# Designing a minibinder for a CHRD domain-containing protein from Sphingomonadaceae

Target sequence: MKITPSILLGAIAAAGLSAPALAQESYSADLTGAAEVPGPGDPDGAGIATLDWDSEDEQLCYALSIDDIDPATAAHVHRGAAGEAGPPVITLDTPGADGGSDGCVEISSSLRRELRDNPGGFYVNVHNEPHPAGAVRGQLER

Starting binder sequence: MSEPEREAERVKRGAEAILSRLSPEDRELLEEGLASLEADAAEVERQAGSPGARAAKKRLRIMARLVEHHAGWLERKIERRERRERR

Co-folded model of the target and the binder:
């Protein structure tokens, strides 16, 4: 279940208005071990991430929640389409003992545009010692 | 009530406590998270005693922590805005 786009999609029958301008820079990902490449990651792992552009402070703000993996050692946004591995482009705070993290980061205007234009070309993942390439992963979607 | 359900109730109350202080845009985003949390809690009730109960509780636990962390950065944003508006 996703926080942002599901509500808007389900309610937008009238006039075909789908997303106001504010919703265009909000993204989410469902994280699984099966999505990792090279993989698989942790078959028990699951999580959700949200990323939202904060125009007031000009930062990308995120929340992340992961369950059923060994302790995390890192979390990133990477460039890469589904089924492909690519470089990290954003460092996220490592999930703590509760399995979550949140924060806000500055990003370049070009990366902001890339995310807005093609969120599916990016993924969130979380690394741990058993899965150095990533325990769980999910593609961003609007 | 199970542990994920108690956590979800605590997180819901904490998020609701800041709703009136958010901009309309940020309030809408947090309200979407709260609606997802309520839907996941309702699914736990529907799945009680069934094979799906464990999965429904895991999903609720994940969602509760997500909403808690989302509310966390929104609360810090409120505090920054209020400092700027003090004068």
């Amino acid at each position: 279940m996703k926080i942002t786009p599901s509500i808007l999609l389900g309610a937008i029958a009238a006039a075909g208005l789908s997303a106001p301008a504010l919703a265009q820079e909000s993204y989410s990902a469902d994280l699984t071990g099966a999505a990792e490449v090279p993989g698989p990651g942790d078959p028990d792992g699951a999580g959700i991430a949200t990323l939202d552009w904060d125009s007031e402070d000009e930062q990308l703000c995120y929340a992340l929640s992961i369950d059923d993996i060994d302790p995390a050692t890192a979390a990133h946004v990477h460039r890469g389409a589904a089924g492909e591995a690519g470089p990290p482009v954003i460092t996220l705070d490592t999930p703590g003992a509760d399995g979550g993290s949140d924060g806000c980061v500055e990003i370049s205007s070009s990366l902001r545009r890339e995310l807005r234009d093609n969120p599916g070309g990016f993924y969130v993942n979380v690394h741990n010692e058993p899965h150095p390439a990533g325990a769980v992963r999910g593609q961003l979607e609007r | 009530m199970s542990e994920p359900e108690r956590e979800a109730e605590r997180v819901k109350r904490g998020a609701e406590a800041i709703l009136s202080r958010l901009s309309p845009e940020d309030r809408e985003l947090l309200e979407e998270g709260l609606a997802s949390l309520e839907a996941d809690a309702a699914e736990v009730e529907r799945q009680a005693g069934s094979p799906g109960a464990r999965a429904a509780k895991k999903r609720l636990r994940i969602m509760a922590r997500l909403v808690e962390h989302h509310a966390g950065w929104l609360e810090r944003k409120i505090e920054r805005r209020e400092r700027r508006e003090r004068r």

All structures and changes in binding described here are computed predictions, and none has been checked by experiment.

## Along the binder's third helix

What happens on mutating the binder's histidine 70 to leucine, where the histidine only grazes target Asp52 and Ala63?

Prediction: The effect is negative, so the starting design remains the template, the best design so far. Leucine merely brushes Ala63, and its nonpolar side chain may suit this partly polar patch poorly.

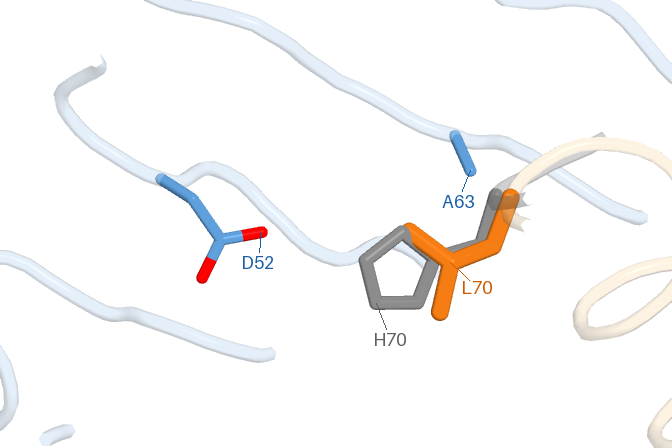
Histidine 70 to leucine near Asp52 and Ala63, with the old side chain gray, the new one orange and target residues blue. The close-ups each come from a single predicted structure, whose polar contacts are dashed; a bond that most other predictions lack is treated as absent in the text.

Lys77 lies against target Asp54 and Glu56, forming a salt bridge with Asp54. What does lysine 77 to methionine do?

Prediction: This variant falls far behind, with no reliable binding pose. Methionine is similarly long but uncharged, suggesting that this acidic patch needs the positive charge.

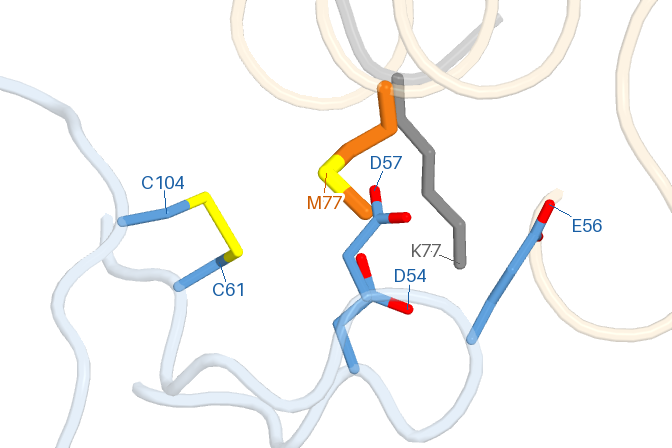
Lysine 77 to methionine, overlaid on the template's pose, near target Asp54, Glu56 and Asp57.

His69 hydrogen-bonds to target Asp98 and Asp102 and rests on Gly100 through Asp102. How does histidine 69 to alanine fare?

Prediction: The modelled interface deteriorates. Alanine touches only Asp102, and the lost hydrogen bonds are a likely cause. Binder Leu66 gains target Thr50, but binder Trp73 loses target Cys104.

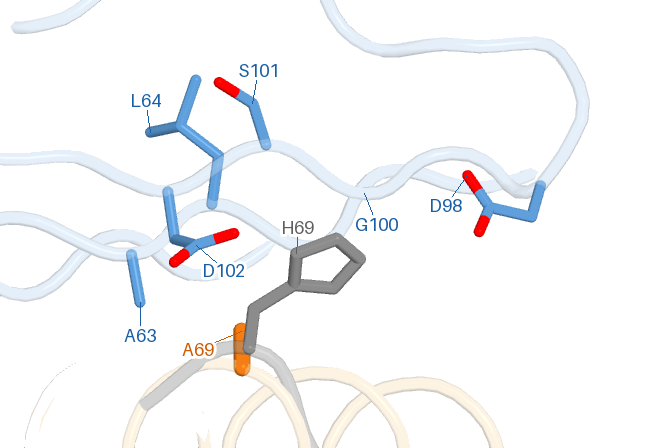
Histidine 69 to alanine near target Asp98, Gly100, Ser101 and Asp102.

Ile62 sits on target Ala46, Gly47, Ile48, Ser65 and Asp67, with a backbone hydrogen bond to Ser65. What follows from isoleucine 62 to histidine?

Prediction: The mutation is very harmful, leaving the binder's placement uncertain. A flat, polar ring probably cannot reproduce isoleucine's hydrophobic fit against these strands.

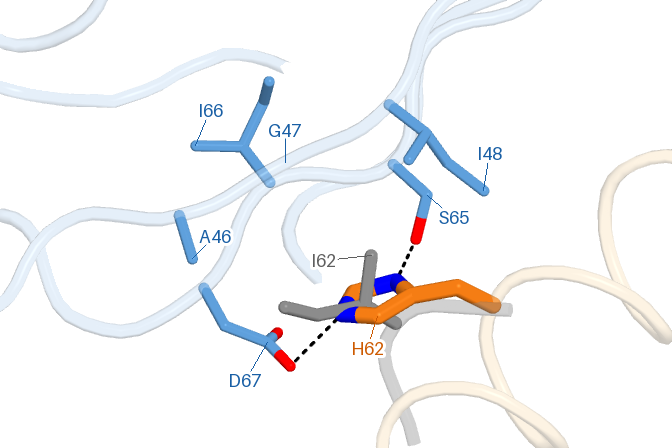
Isoleucine 62 to histidine near target Ala46, Gly47, Ile48 and Ser65.

## The helix end near target Glu56 and Asp57

Arg81 makes only glancing contact with target Glu56. What is the effect of arginine 81 to histidine?

Prediction: It is strongly negative. Histidine also skims Glu56, but the binder shifts and its Lys77 no longer packs against that residue. Arginine's own slight contact does not explain so large a change.

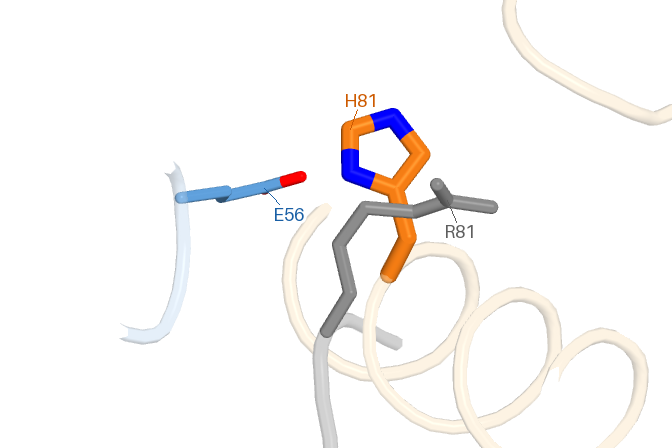
Arginine 81 to histidine near target Glu56.

How does the design respond to arginine 80 to tyrosine, where the arginine forms a salt bridge with target Asp57?

Prediction: It comes out behind. Tyrosine finds no lasting partner, and binder Lys77 stops packing on target Asp54 and Glu56. The salt bridge may help hold this stretch of helix in place.

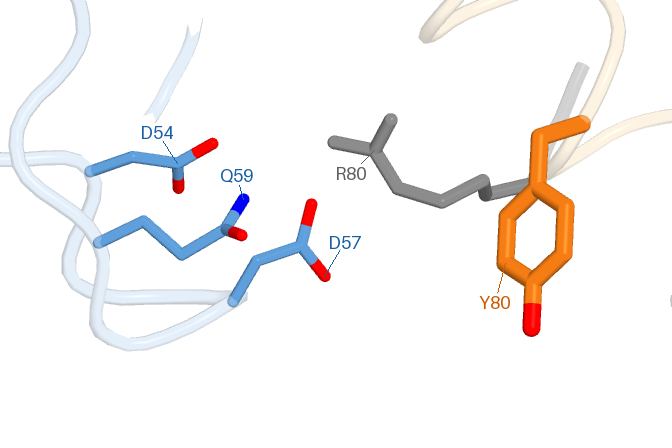
Arginine 80 to tyrosine near target Asp54, Asp57 and Gln59.

And arginine 80 to histidine, at the same bridge to target Asp57?

Prediction: Modelled affinity decreases sharply, and no dependable pose emerges. Histidine is shorter and mostly neutral, so both substitutions point to a need for arginine's reach and charge.

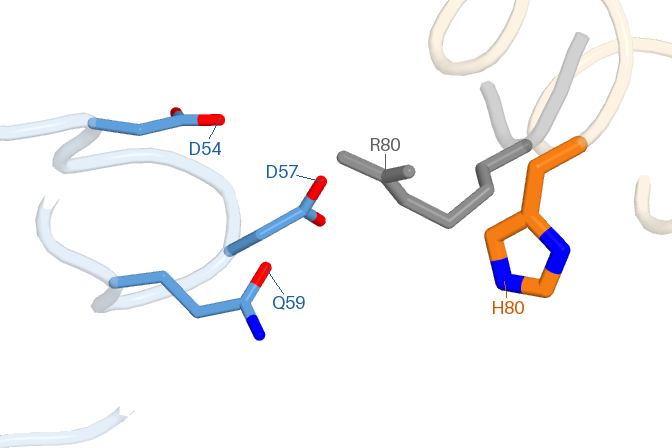
Arginine 80 to histidine near target Asp54, Asp57 and Gln59.

One turn along, Arg84 also forms a salt bridge with target Asp57. What does arginine 84 to isoleucine bring?

Prediction: The modelled interface improves greatly, and this variant becomes the template. Isoleucine has no persistent target contact, but binder Arg65 gains a hydrogen bond to target Ser65 and binder Leu66 reaches target Thr50. The helix may settle better without this outlying bridge, though the contacts do not show why.

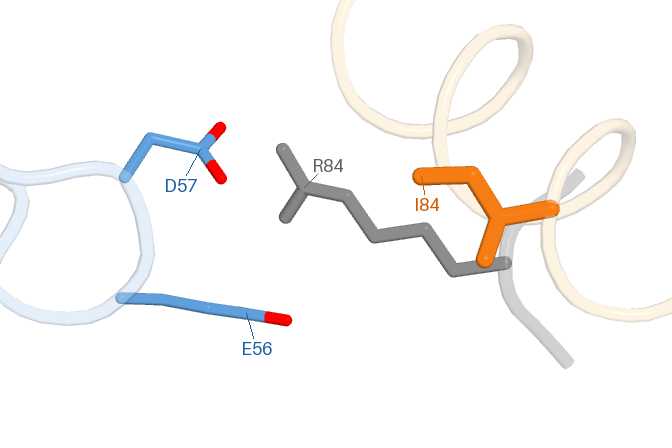
Arginine 84 to isoleucine near target Glu56 and Asp57.

## The central face and its surroundings

In this template, Met63 hardly reaches target Ile48. What comes of methionine 63 to valine?

Prediction: The effect is strongly negative. Valine's contact is just as faint, but salt bridges disappear from binder Arg59 to target Asp30 and from binder Arg65 to target Asp67. Valine's low helix propensity may contribute.

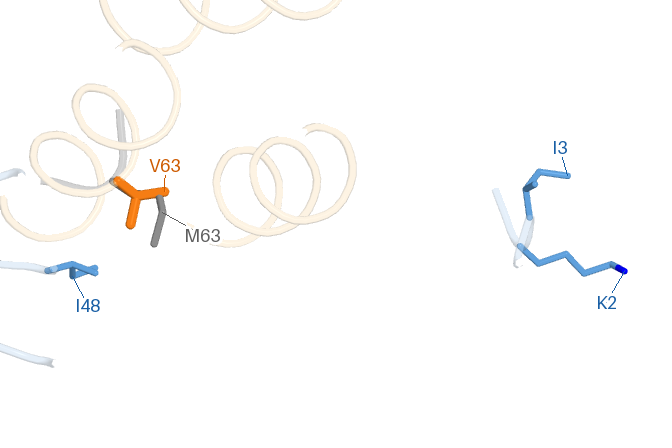
Methionine 63 to valine near target Lys2, Ile3 and Ile48.

What about histidine 69 to aspartate, where the histidine hydrogen-bonds to target Asp98 and Asp102?

Prediction: This mutation is very harmful. It puts a negative charge beside Asp102, and repulsion probably drives the accompanying shift in pose. Binder Arg65, Leu66 and Trp73 lose their hold on target Gly100, Thr50 and Asp102, respectively.

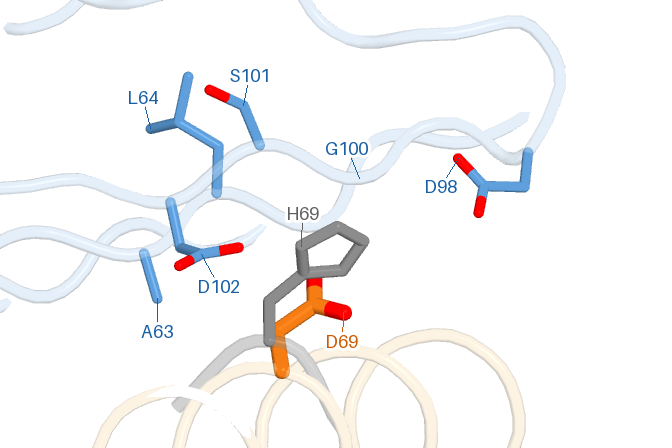
Histidine 69 to aspartate near target Asp98, Gly100, Ser101 and Asp102.

His70 still only brushes target Asp52 and Ala63. How does histidine 70 to phenylalanine compare?

Prediction: It comes out far behind, without a trustworthy docked arrangement. The larger ring cannot form conventional hydrogen bonds and, like leucine, may be too nonpolar for this spot.

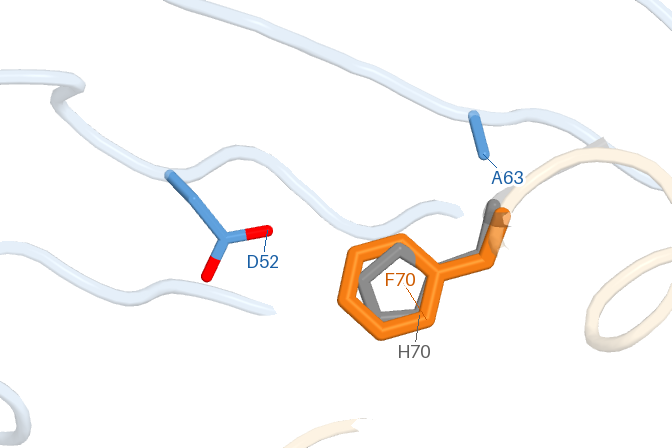
Histidine 70 to phenylalanine near target Asp52 and Ala63.

Leu66 nestles against target Ile48, Thr50, Ala63, Leu64 and Ser65. What does leucine 66 to methionine change?

Prediction: Computed affinity decreases steeply. Methionine keeps Ile48, Thr50 and Ala63 but loses Leu64 and Ser65, suggesting that shape matters here as well as hydrophobicity.

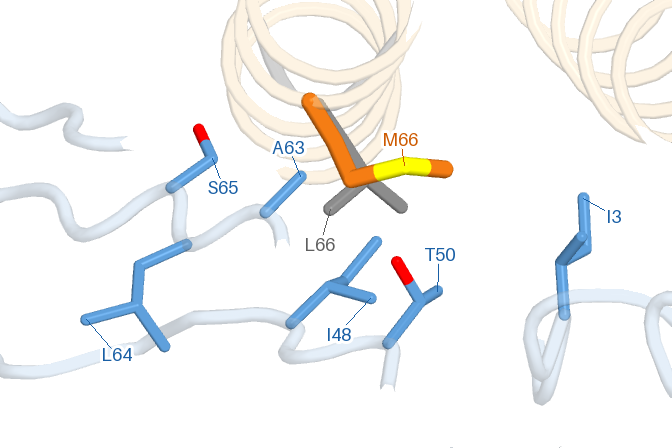
Leucine 66 to methionine near target Ile48, Thr50, Ala63, Leu64 and Ser65.

## The second helix

Glu25 rests on target Leu22. What results from glutamate 25 to isoleucine?

Prediction: The mutation is harmless but brings no clear gain, so the template stays. Isoleucine makes no consistent target contact, suggesting that touching Leu22 matters little. Binder Arg81 gains a salt bridge to target Asp57, while binder Leu66 loses target Thr50.

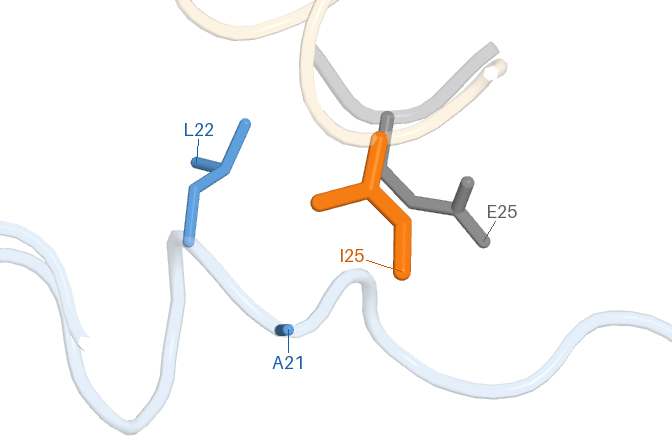
Glutamate 25 to isoleucine near target Ala21 and Leu22.

## The middle of the third helix

Leu66 covers target Ile48, Thr50 and Ala63 through Ser65. How does leucine 66 to isoleucine perform?

Prediction: The modelled interface deteriorates badly. Isoleucine misses Thr50, which binder His70 now touches and hydrogen-bonds, and binder Arg65 stops packing on target Asp98 through Gly100. Together with methionine, this suggests that leucine's particular branching seats the helix.

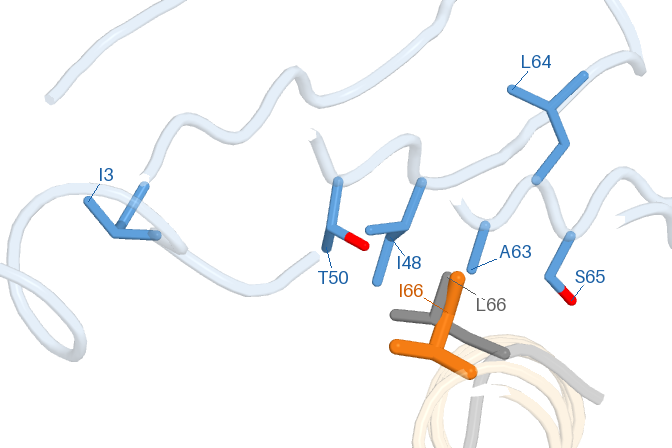
Leucine 66 to isoleucine near target Ile48, Thr50, Ala63, Leu64 and Ser65.

With His70 lightly touching target Asp52 and Ala63, what is the effect of histidine 70 to glutamine?

Prediction: It is positive, and this variant becomes the template, retaining Ile84. Glutamine hydrogen-bonds to target Thr50, which its flexible, polar side chain seems well suited to reach. The gain comes despite losing the bridges from binder Arg59 and Arg65 to target Asp30 and Asp67, so their loss alone may not explain the Val63 result.

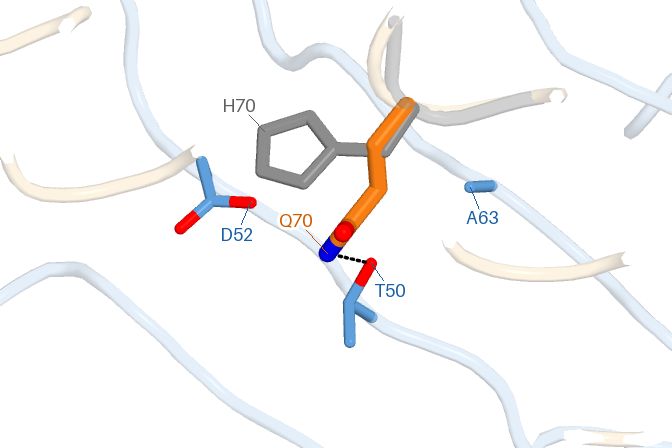
Histidine 70 to glutamine near target Thr50, Asp52 and Ala63.

His69 retains its hydrogen bonds to target Asp98 and Asp102. Where does histidine 69 to methionine leave the design?

Prediction: It ends up far behind. Methionine spreads over target Ala63 through Ser65 and Gly100 through Asp102, but makes neither hydrogen bond. Other contacts rearrange, with binder Arg59 and Met63 gaining target Ile48 and binder Trp73 losing Asp102. Broader packing apparently cannot replace the polar pairing that all the position 69 variants give up.

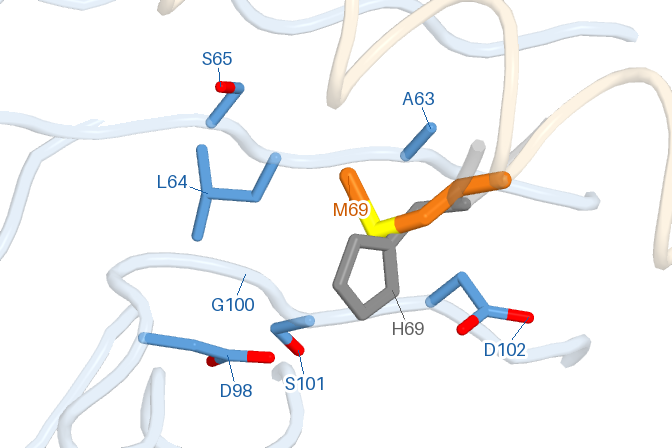
Histidine 69 to methionine near target Ala63, Ser65, Asp98 and Asp102.

Gln70 hydrogen-bonds to target Thr50. What happens with glutamine 70 to tyrosine?

Prediction: Modelled affinity decreases. Tyrosine hydrogen-bonds to target Asp52 instead and packs on Asp52 and Ala63, while the binder's Arg59 and Arg65 bridges return. However, binder Leu66 loses Thr50 and binder Lys77 stops packing on target Asp54, so the bulky ring may disturb its neighbors.

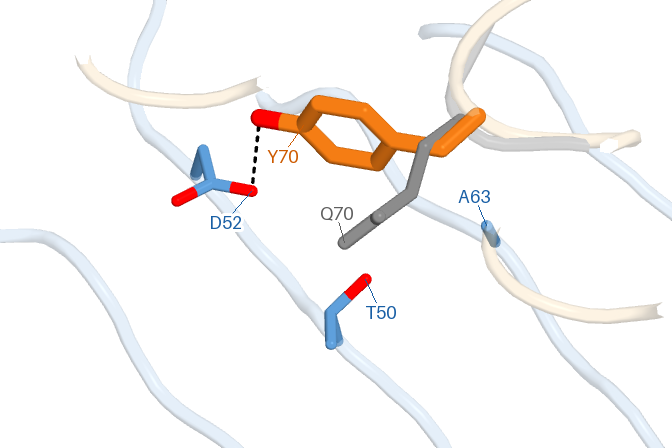
Glutamine 70 to tyrosine near target Thr50, Asp52 and Ala63.

## What this target wants from a binder

The best design carries arginine 84 to isoleucine and histidine 70 to glutamine. It comes out far ahead of the start in the prediction, with a confidently modelled interface.

Final binder sequence: MSEPEREAERVKRGAEAILSRLSPEDRELLEEGLASLEADAAEVERQAGSPGARAAKKRLRIMARLVEHQAGWLERKIERRERIERR

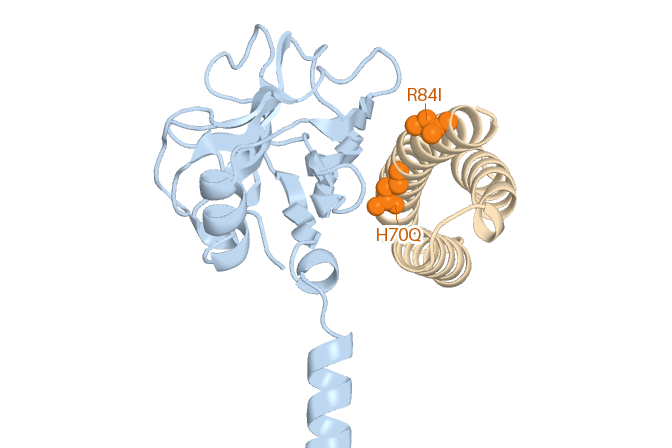
The final complex, with the target pale blue, the binder pale orange and the mutated side chains as orange spheres.

The predictions favor a helix with a closely fitted hydrophobic center. Binder Ile62 and Leu66 cover the target's strands around Ile48 and Ser65, and even similar side chains do poorly at 66. Binder Trp73, never mutated, covers target Cys61 and Cys104.

Around that center, they favor polar partners: binder His69 for target Asp98 and Asp102, and binder Gln70 for target Thr50. Long, positive side chains suit the acidic rim, with binder Lys77 meeting target Asp54 and Glu56, and binder Arg80 meeting target Asp57. The binder's untested Lys58, Arg61 and Arg76 pair with target Asp68, Asp67 and Asp102, and its Arg65 hydrogen-bonds to target Ser65.

The predictions discourage a negative charge at binder position 69, nonpolar or bulky aromatic replacements at 69 and 70, and removing the charge at 77 or 80. They also favor keeping Met63 and Arg81 despite their faint contacts. Not every salt bridge is worth keeping, since position 84 does better with isoleucine than with a charged contact.